User: What surface of the target, a DUF86 domain-containing protein from Candidatus Magasanikbacteria, does this minibinder cover?

Target: MKKVRMVSVLLQDILVSCELIYDYINGLDYKDFLGSIKAQDCVNRRIEIIGEIVKSLPTMLRTEHPEIPWKSISGMRDILIHEYYHVDLALSWNVCQVEIPKLERLIKKIQKKIDSDNK

Starting binder: MSKLTEKEIKYKIKKPLAEIGLKIIEAITILNEEIEKNGDDKELKEMVEELEKIHTEILDIVFAL

Predicted complex (target, then binder):
């Protein structure tokens, strides 16, 4: 229905943002990331977008998938608001290196199930 | 002053947790390189999965602050 297709689009938008993050940090280590304002800005924007998308997802979806840390994911967008710039960059890197790949795998499983149930 | 604002306390907690996260990333990177060399090593993959769980738990604390 319209709700299911809207959810599927939102999940796909999360996956697109994950792929873009991979492109932005490709070939960089942490020291490279700290030295690249471009990579920092691009990554942080995508993290913010992911957090906004998660807030738009239906509560039922979040209840059905407690294995995903929904509150922490939506909280990731707050990284840029803090006064402590260097800690924020470390957190962005932490998110990119472990949490984004983990999130991508979990979102793919959800998307696959939604696509299967709609056929 | 012995009293810190809520924001100052949160920063003092977030910094070392972020640094622990970076060290976990180092360990995961080494394990993934060994998995790539050795193929389907179940024990190494299980270590990566456990470290990823720990990393997420640390960041859950950070983002709840």
């Amino acid at each position: 229905m319209k709700k299911v297709r809207m959810v599927s689009v939102l999940l796909q938008d999360i996956l697109v943002s994950c792929e873009l993050i991979y492109d932005y940090i490709n070939g960089l280590d942490y020291k490279d990331f700290l030295g690249s304002i471009k990579a920092q800005d691009c990554v942080n924007r995508r993290i913010e977008i992911i957090g906004e998308i998660v807030k738009s997802l239906p509560t039922m979806l979040r209840t059905e998938h407690p294995e995903i840390p929904w509150k922490s994911i939506s909280g990731m967008r707050d990284i840029l608001i803090h006064e402590y710039y260097h800690v924020d960059l470390a957190l962005s890197w932490n998110v990119c290196q472990v949490e984004i790949p983990k999130l991508e795998r979990l979102i793919k499983k959800i998307q696959k199930k939604i696509d299967s149930d709609n056929k | 002053m012995s009293k810190l604002t809520e924001k100052e306390i949160k920063y003092k907690i977030k910094k070392p947790l972020a640094e622990i996260g970076l060290k976990i990333i180092e360990a995961i990177t080494i394990l993934n390189e060994e998995i790539e060399k050795n193929g389907d090593d179940k024990e190494l993959k299980e270590m990566v999965e456990e470290l990823e769980k720990i990393h997420t738990e640390i960041l859950d604390i950070v983002f709840a602050l």

Reply: A mostly helical face. The binder's first helix lies over the target's Tyr30, Tyr84, Val87, Leu91 and Asn94. Its second crosses a largely hydrophobic stretch including Met76, Ile79 and Val95, and reaches the charged Glu99, Lys102 and Arg105. Every structure and binding change here comes from a prediction model, with nothing measured in the lab.

User: What does tyrosine in place of the binder's Phe63 do to predicted affinity?

Reply: It reduces it. Phe63, on the second helix, rests against the target's Ser72, Gly75, Met76, Ile79 and Val95. Tyrosine keeps all but Val95. Its hydroxyl probably adds length and polarity that this greasy patch does not reward. The starting binder remains the working design.

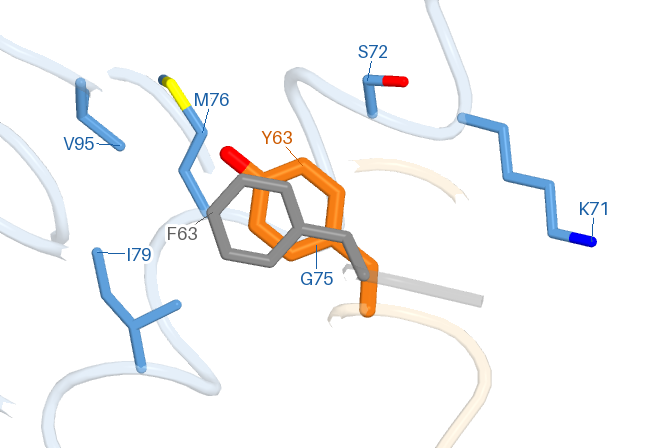
Tyrosine (orange) in place of Phe63 (gray), with target residues in blue, including Ser72, Met76, Ile79 and Val95. Dashes in these pictures mark polar contacts in a single prediction; the text counts only contacts that most of the models share.

User: I'm worried asparagine in place of Thr56 might wreck binding. Should I be?

Reply: Yes, binding is predicted to worsen sharply. Thr56, midway along the second helix, hydrogen-bonds to the target's Glu99 and Lys102. The mutant has no reliable docked structure, so its contacts are unknown. Asparagine is polar too, but may hold its bonding groups at the wrong distance.

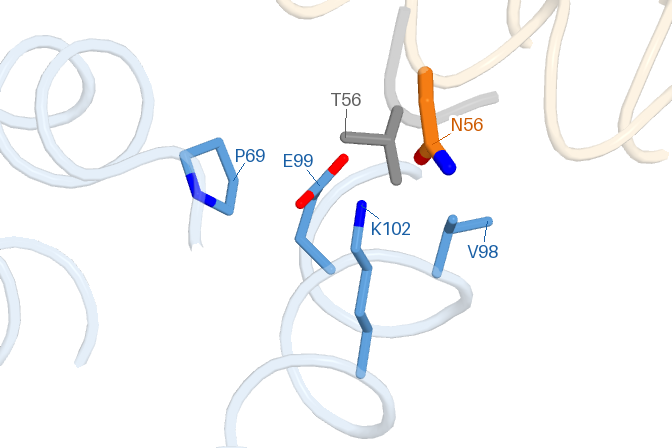
Asparagine in place of Thr56, near the target's Pro69, Glu99 and Lys102.

User: What verdict would you give histidine in place of Leu59?

Reply: Strongly unfavourable; predicted binding falls steeply. Leu59 sits on the second helix against the target's Asn94, Val95 and Glu99. No trustworthy placement emerges for the mutant. A flat, polar ring is plausibly a poor substitute for leucine's hydrophobic branch in the middle of the interface.

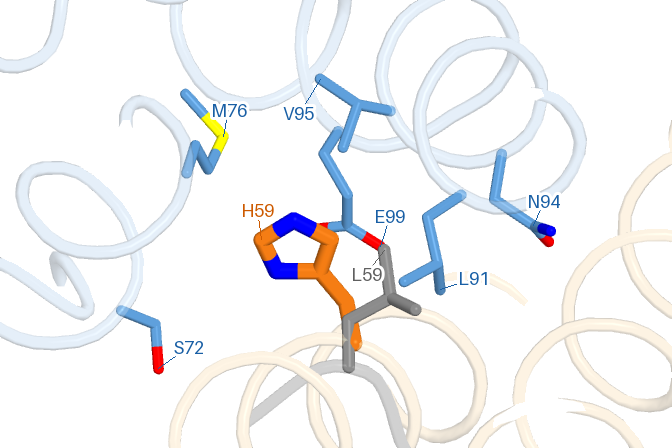
Histidine in place of Leu59, overlaid on the earlier design's pose, near the target's Met76, Asn94, Val95 and Glu99.

User: I'm deciding whether to order the mutant with aspartate in place of Lys53. Is it expected to bind better or worse than the working design?

Reply: Better; predicted binding improves. Lys53, on the second helix, only grazes the target's Lys102, whereas aspartate forms a salt bridge with it. Turning like charges into opposite ones is the likely benefit. Asp53 joins the working design.

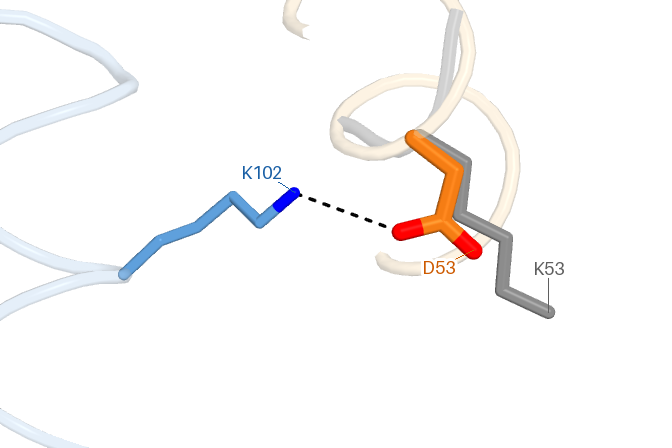
Aspartate in place of Lys53, beside the target's Lys102.

User: True or false: valine in place of Ile20 gives weaker predicted binding than the working design.

Reply: False; the two are predicted to be roughly equal. Neither side chain at this first-helix position keeps up any contact with the target, so trimming a methyl group presumably goes unnoticed at the interface. Ile20 stays.

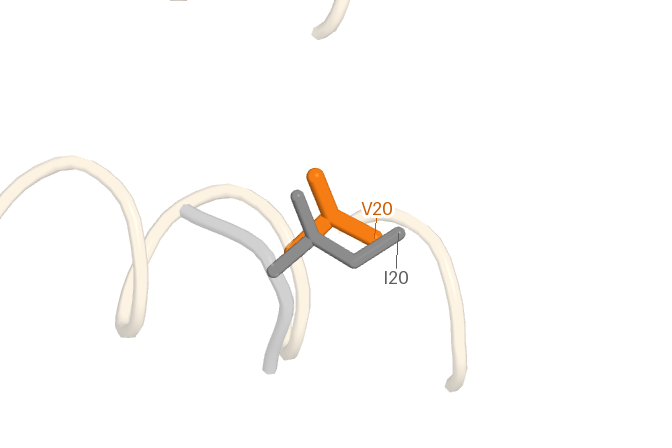
Valine in place of Ile20, with no target residue near enough to draw.

User: What is the net effect of threonine in place of Ile25?

Reply: No net effect on predicted binding. Ile25, on the first helix, leans on the target's Asn94, Gln97 and Val98. Threonine keeps Gln97 and Val98 and hydrogen-bonds to Asn94. The binder's Leu22 and Ile28 gain packing, while its His55 loses a hydrogen bond to Asn94 and Leu59 loses contact with that residue. These shifts seem to cancel, and Ile25 stays.

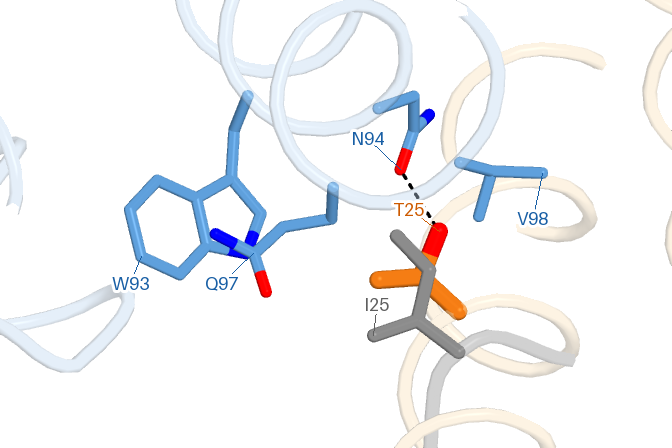
Threonine in place of Ile25, near the target's Asn94, Gln97 and Val98.

User: What does asparagine in place of Asp60 do to affinity?

Reply: It leaves predicted affinity about where it is. Asp60, on the second helix, hydrogen-bonds to the target's Ser72, and so does asparagine. The negative charge therefore looks dispensable for this contact. The working design keeps Asp60.

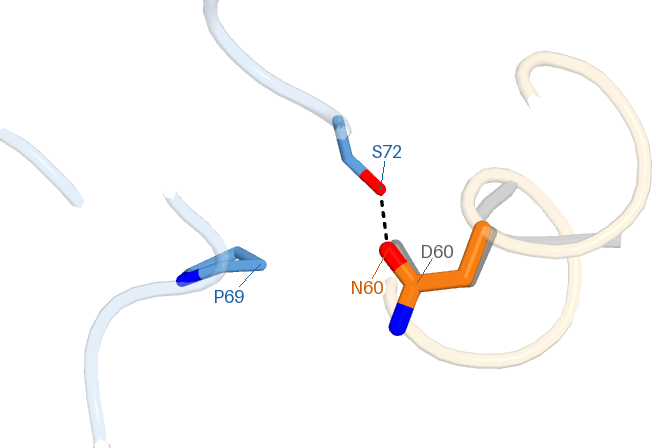
Asparagine in place of Asp60, near the target's Pro69 and Ser72.

User: Should I worry about phenylalanine in place of Leu22?

Reply: Yes, binding is expected to be much worse. Leu22, on the first helix, touches the target's Tyr30, and its backbone hydrogen-bonds to Asn94. The mutant cannot be placed with confidence. A broad, rigid ring may simply not fit beside Tyr30, even though it is hydrophobic.

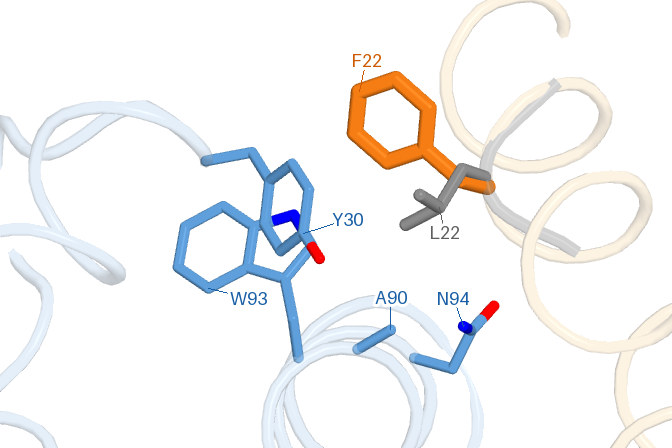
Phenylalanine in place of Leu22, overlaid on the earlier design's pose, near the target's Tyr30, Ala90, Trp93 and Asn94.

User: What is your verdict on isoleucine in place of Phe63?

Reply: Favourable; predicted binding goes up. In the working design, Phe63 contacts the target's Ser72, Met76, Ile79 and Val95, while isoleucine meets Ser72, Gly75 and Ile79. The binder's Leu59 now reaches Met76 and its Ile28 reaches Val98, although Leu22 and His55 lose their hydrogen bonds to Asn94 and Thr56 packs less against Glu99. A compact aliphatic side chain may let the helix seat better. Ile63 is carried forward with Asp53.

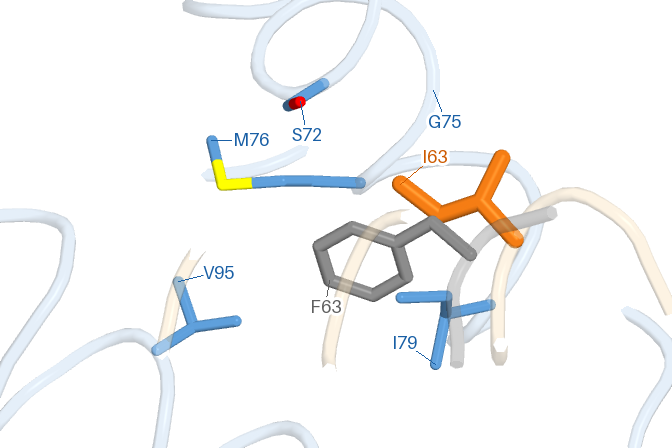
Isoleucine in place of Phe63, near the target's Ser72, Gly75, Met76, Ile79 and Val95.

User: If I order phenylalanine in place of His55, should I expect better or worse binding than the working design?

Reply: Far worse, by the prediction. His55, on the second helix, lies against the target's Asn94, Val98 and Glu99 and hydrogen-bonds to Glu99. The mutant yields no dependable complex. Phenylalanine retains a ring but cannot make that bond, and probably leaves a greasy surface against the carboxylate.

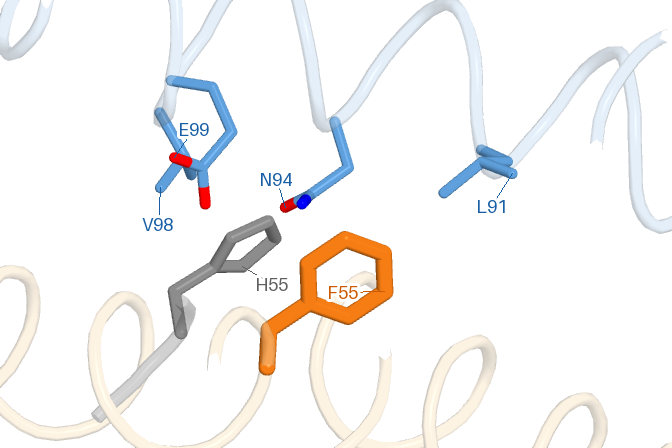
Phenylalanine in place of His55, near the target's Asn94, Val98 and Glu99.

User: True or false: leucine in place of Gly21 loosens predicted binding.

Reply: True, and by a wide margin. Gly21, on the first helix, just brushes the target's Asn94. Leucine packs against it, and the binder's His55 and Ile63 each gain an interaction. But Ala18 loses its backbone hydrogen bond to Asn94, Ile25 leaves the target's Val98, and Leu59 leaves Val95. The added bulk likely props the binder away from a surface that glycine lets it approach.

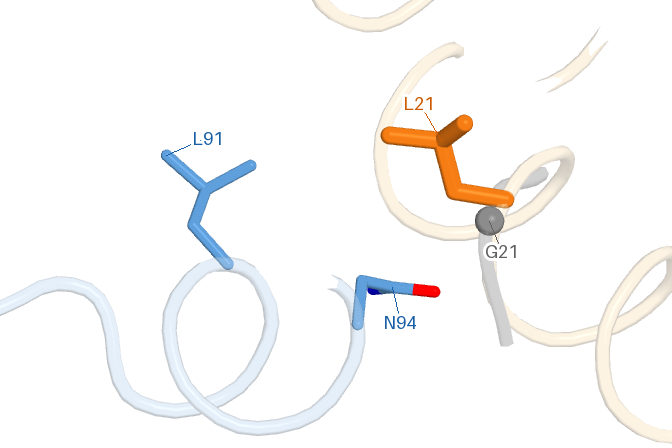
Leucine in place of Gly21, near the target's Leu91 and Asn94.

User: What is the net effect of histidine in place of Ile63?

Reply: A large net loss in predicted binding. Ile63 nestles against the target's Ser72, Gly75 and Ile79, whereas the mutant has no credible bound arrangement to inspect. As with tyrosine earlier, a ring bearing polar atoms seems ill suited to this patch.

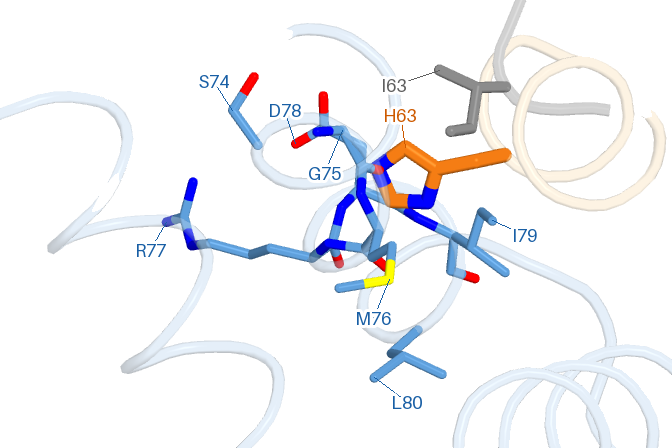
Histidine in place of Ile63, overlaid on the earlier design's pose, near the target's Gly75, Met76, Asp78 and Ile79.

User: What does tyrosine in place of Ile63 do to affinity?

Reply: It lowers predicted affinity. Tyrosine keeps isoleucine's contacts and adds the target's Met76, and the binder's Leu22, His55 and Leu59 regain interactions with Asn94. However, Leu59 loses Met76 and Val95, and the binder's Glu52 comes away from Lys102. The ring appears to gain its contact at its neighbour's expense, so Ile63 stays.

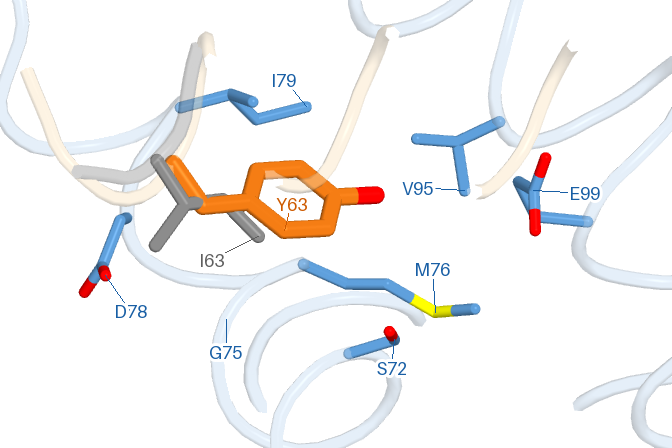
Tyrosine in place of Ile63, near the target's Ser72, Gly75, Met76 and Ile79.

User: Could methionine in place of Leu22 damage binding?

Reply: No, it is predicted to enhance it. Methionine keeps leucine's contact with the target's Tyr30 and also reaches Ala90. Elsewhere, the binder's Lys14 settles against Val87 and its Glu49 against Arg105. A slender, flexible chain can probably follow a contour that phenylalanine's ring cannot. Met22 joins Asp53 and Ile63 in the working design.

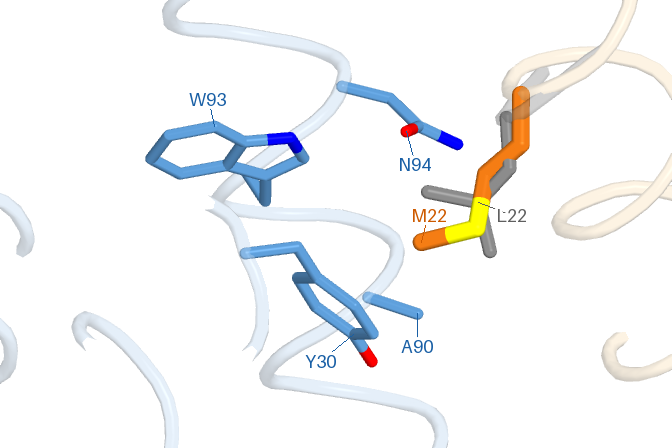
Methionine in place of Leu22, near the target's Tyr30, Ala90, Trp93 and Asn94.

User: How would you judge asparagine in place of His55?

Reply: Unfavourable; predicted binding goes down. Asparagine preserves the hydrogen bond to the target's Glu99, adds another to Asn94 and still touches Val98, but lacks histidine's packing against Asn94 and Glu99. The binder's backbone bond to Asn94 shifts from Ala18 to Gly21, while Ile25 loses Val98 and Leu59 loses Met76. Together with the phenylalanine mutant, this suggests the site needs both a ring's surface and a hydrogen bond. His55 stays.

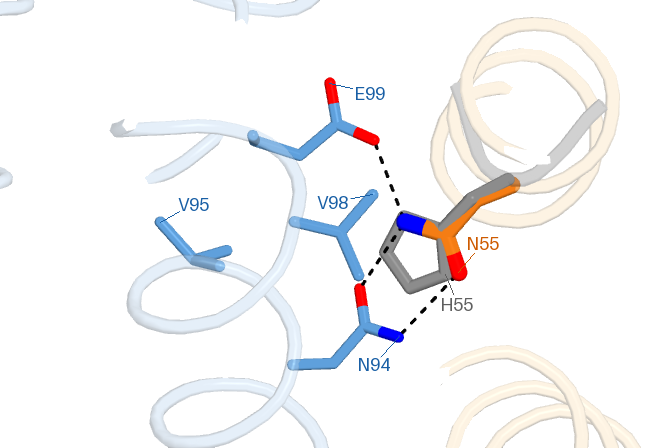
Asparagine in place of His55, near the target's Asn94, Val98 and Glu99.

User: I'm considering phenylalanine in place of Ile63. Better or worse than the working design?

Reply: Much worse; predicted binding drops steeply. Ile63 here touches the target's Ser72 and Gly75. Phenylalanine trades Gly75 for Met76, Ile79 and Val95, and the binder's Met22 and His55 gain hydrogen bonds to Asn94. Yet the contacts that arrived with methionine vanish: Met22 with Ala90, Lys14 with Val87 and Glu49 with Arg105. The ring may shift the whole binder, though the contacts alone do not explain so large a drop.

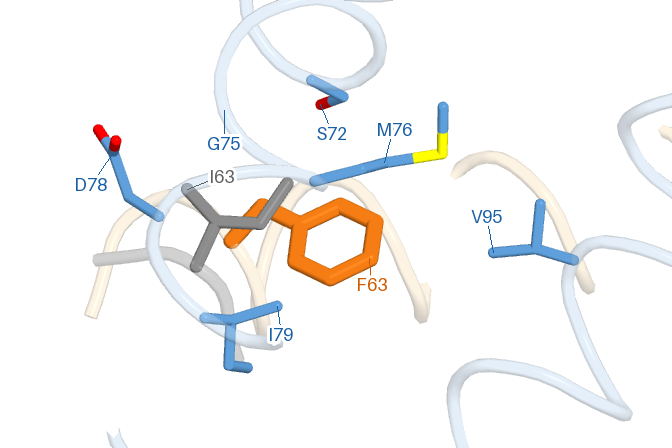
Phenylalanine in place of Ile63, near the target's Ser72, Met76, Ile79 and Val95.

User: Which design comes out best overall?

Reply: The one with methionine in place of Leu22, aspartate in place of Lys53 and isoleucine in place of Phe63. It is predicted to bind far better than the start, with a confidently modelled interface.

Final binder: MSKLTEKEIKYKIKKPLAEIGMKIIEAITILNEEIEKNGDDKELKEMVEELEDIHTEILDIVIAL

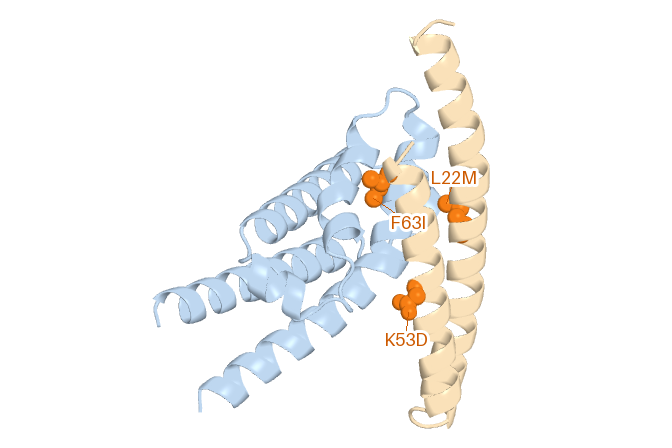
The final complex, with the target in pale blue, the binder in pale orange and the side chains that differ from the start as orange spheres.

User: So what does this target want from a binder?

Reply: On the binder's second helix, the predictions favour histidine at 55 and threonine at 56, both hydrogen-bonding to the target's Glu99, and an acid at 53 facing Lys102. They favour aliphatic side chains further along: leucine at 59 over the target's Met76 and Val95, and isoleucine at 63 against Ser72 and Gly75.

On the first helix, they favour glycine at 21, leaving room for the target's Asn94, and flexible methionine at 22 against Tyr30 and Ala90. The binder's Tyr11, Ala18, Glu49, Glu52 and Val62 also support the modelled interface, but are untested. Positions 20, 25 and 60 tolerate the substitutions tried.

The predictions argue against rings at 22, 59 and 63, bulk at 21, asparagine at 56, and giving up either the ring or the polarity at 55. They favour a side chain that fits alongside its neighbours over one that merely touches more of the target.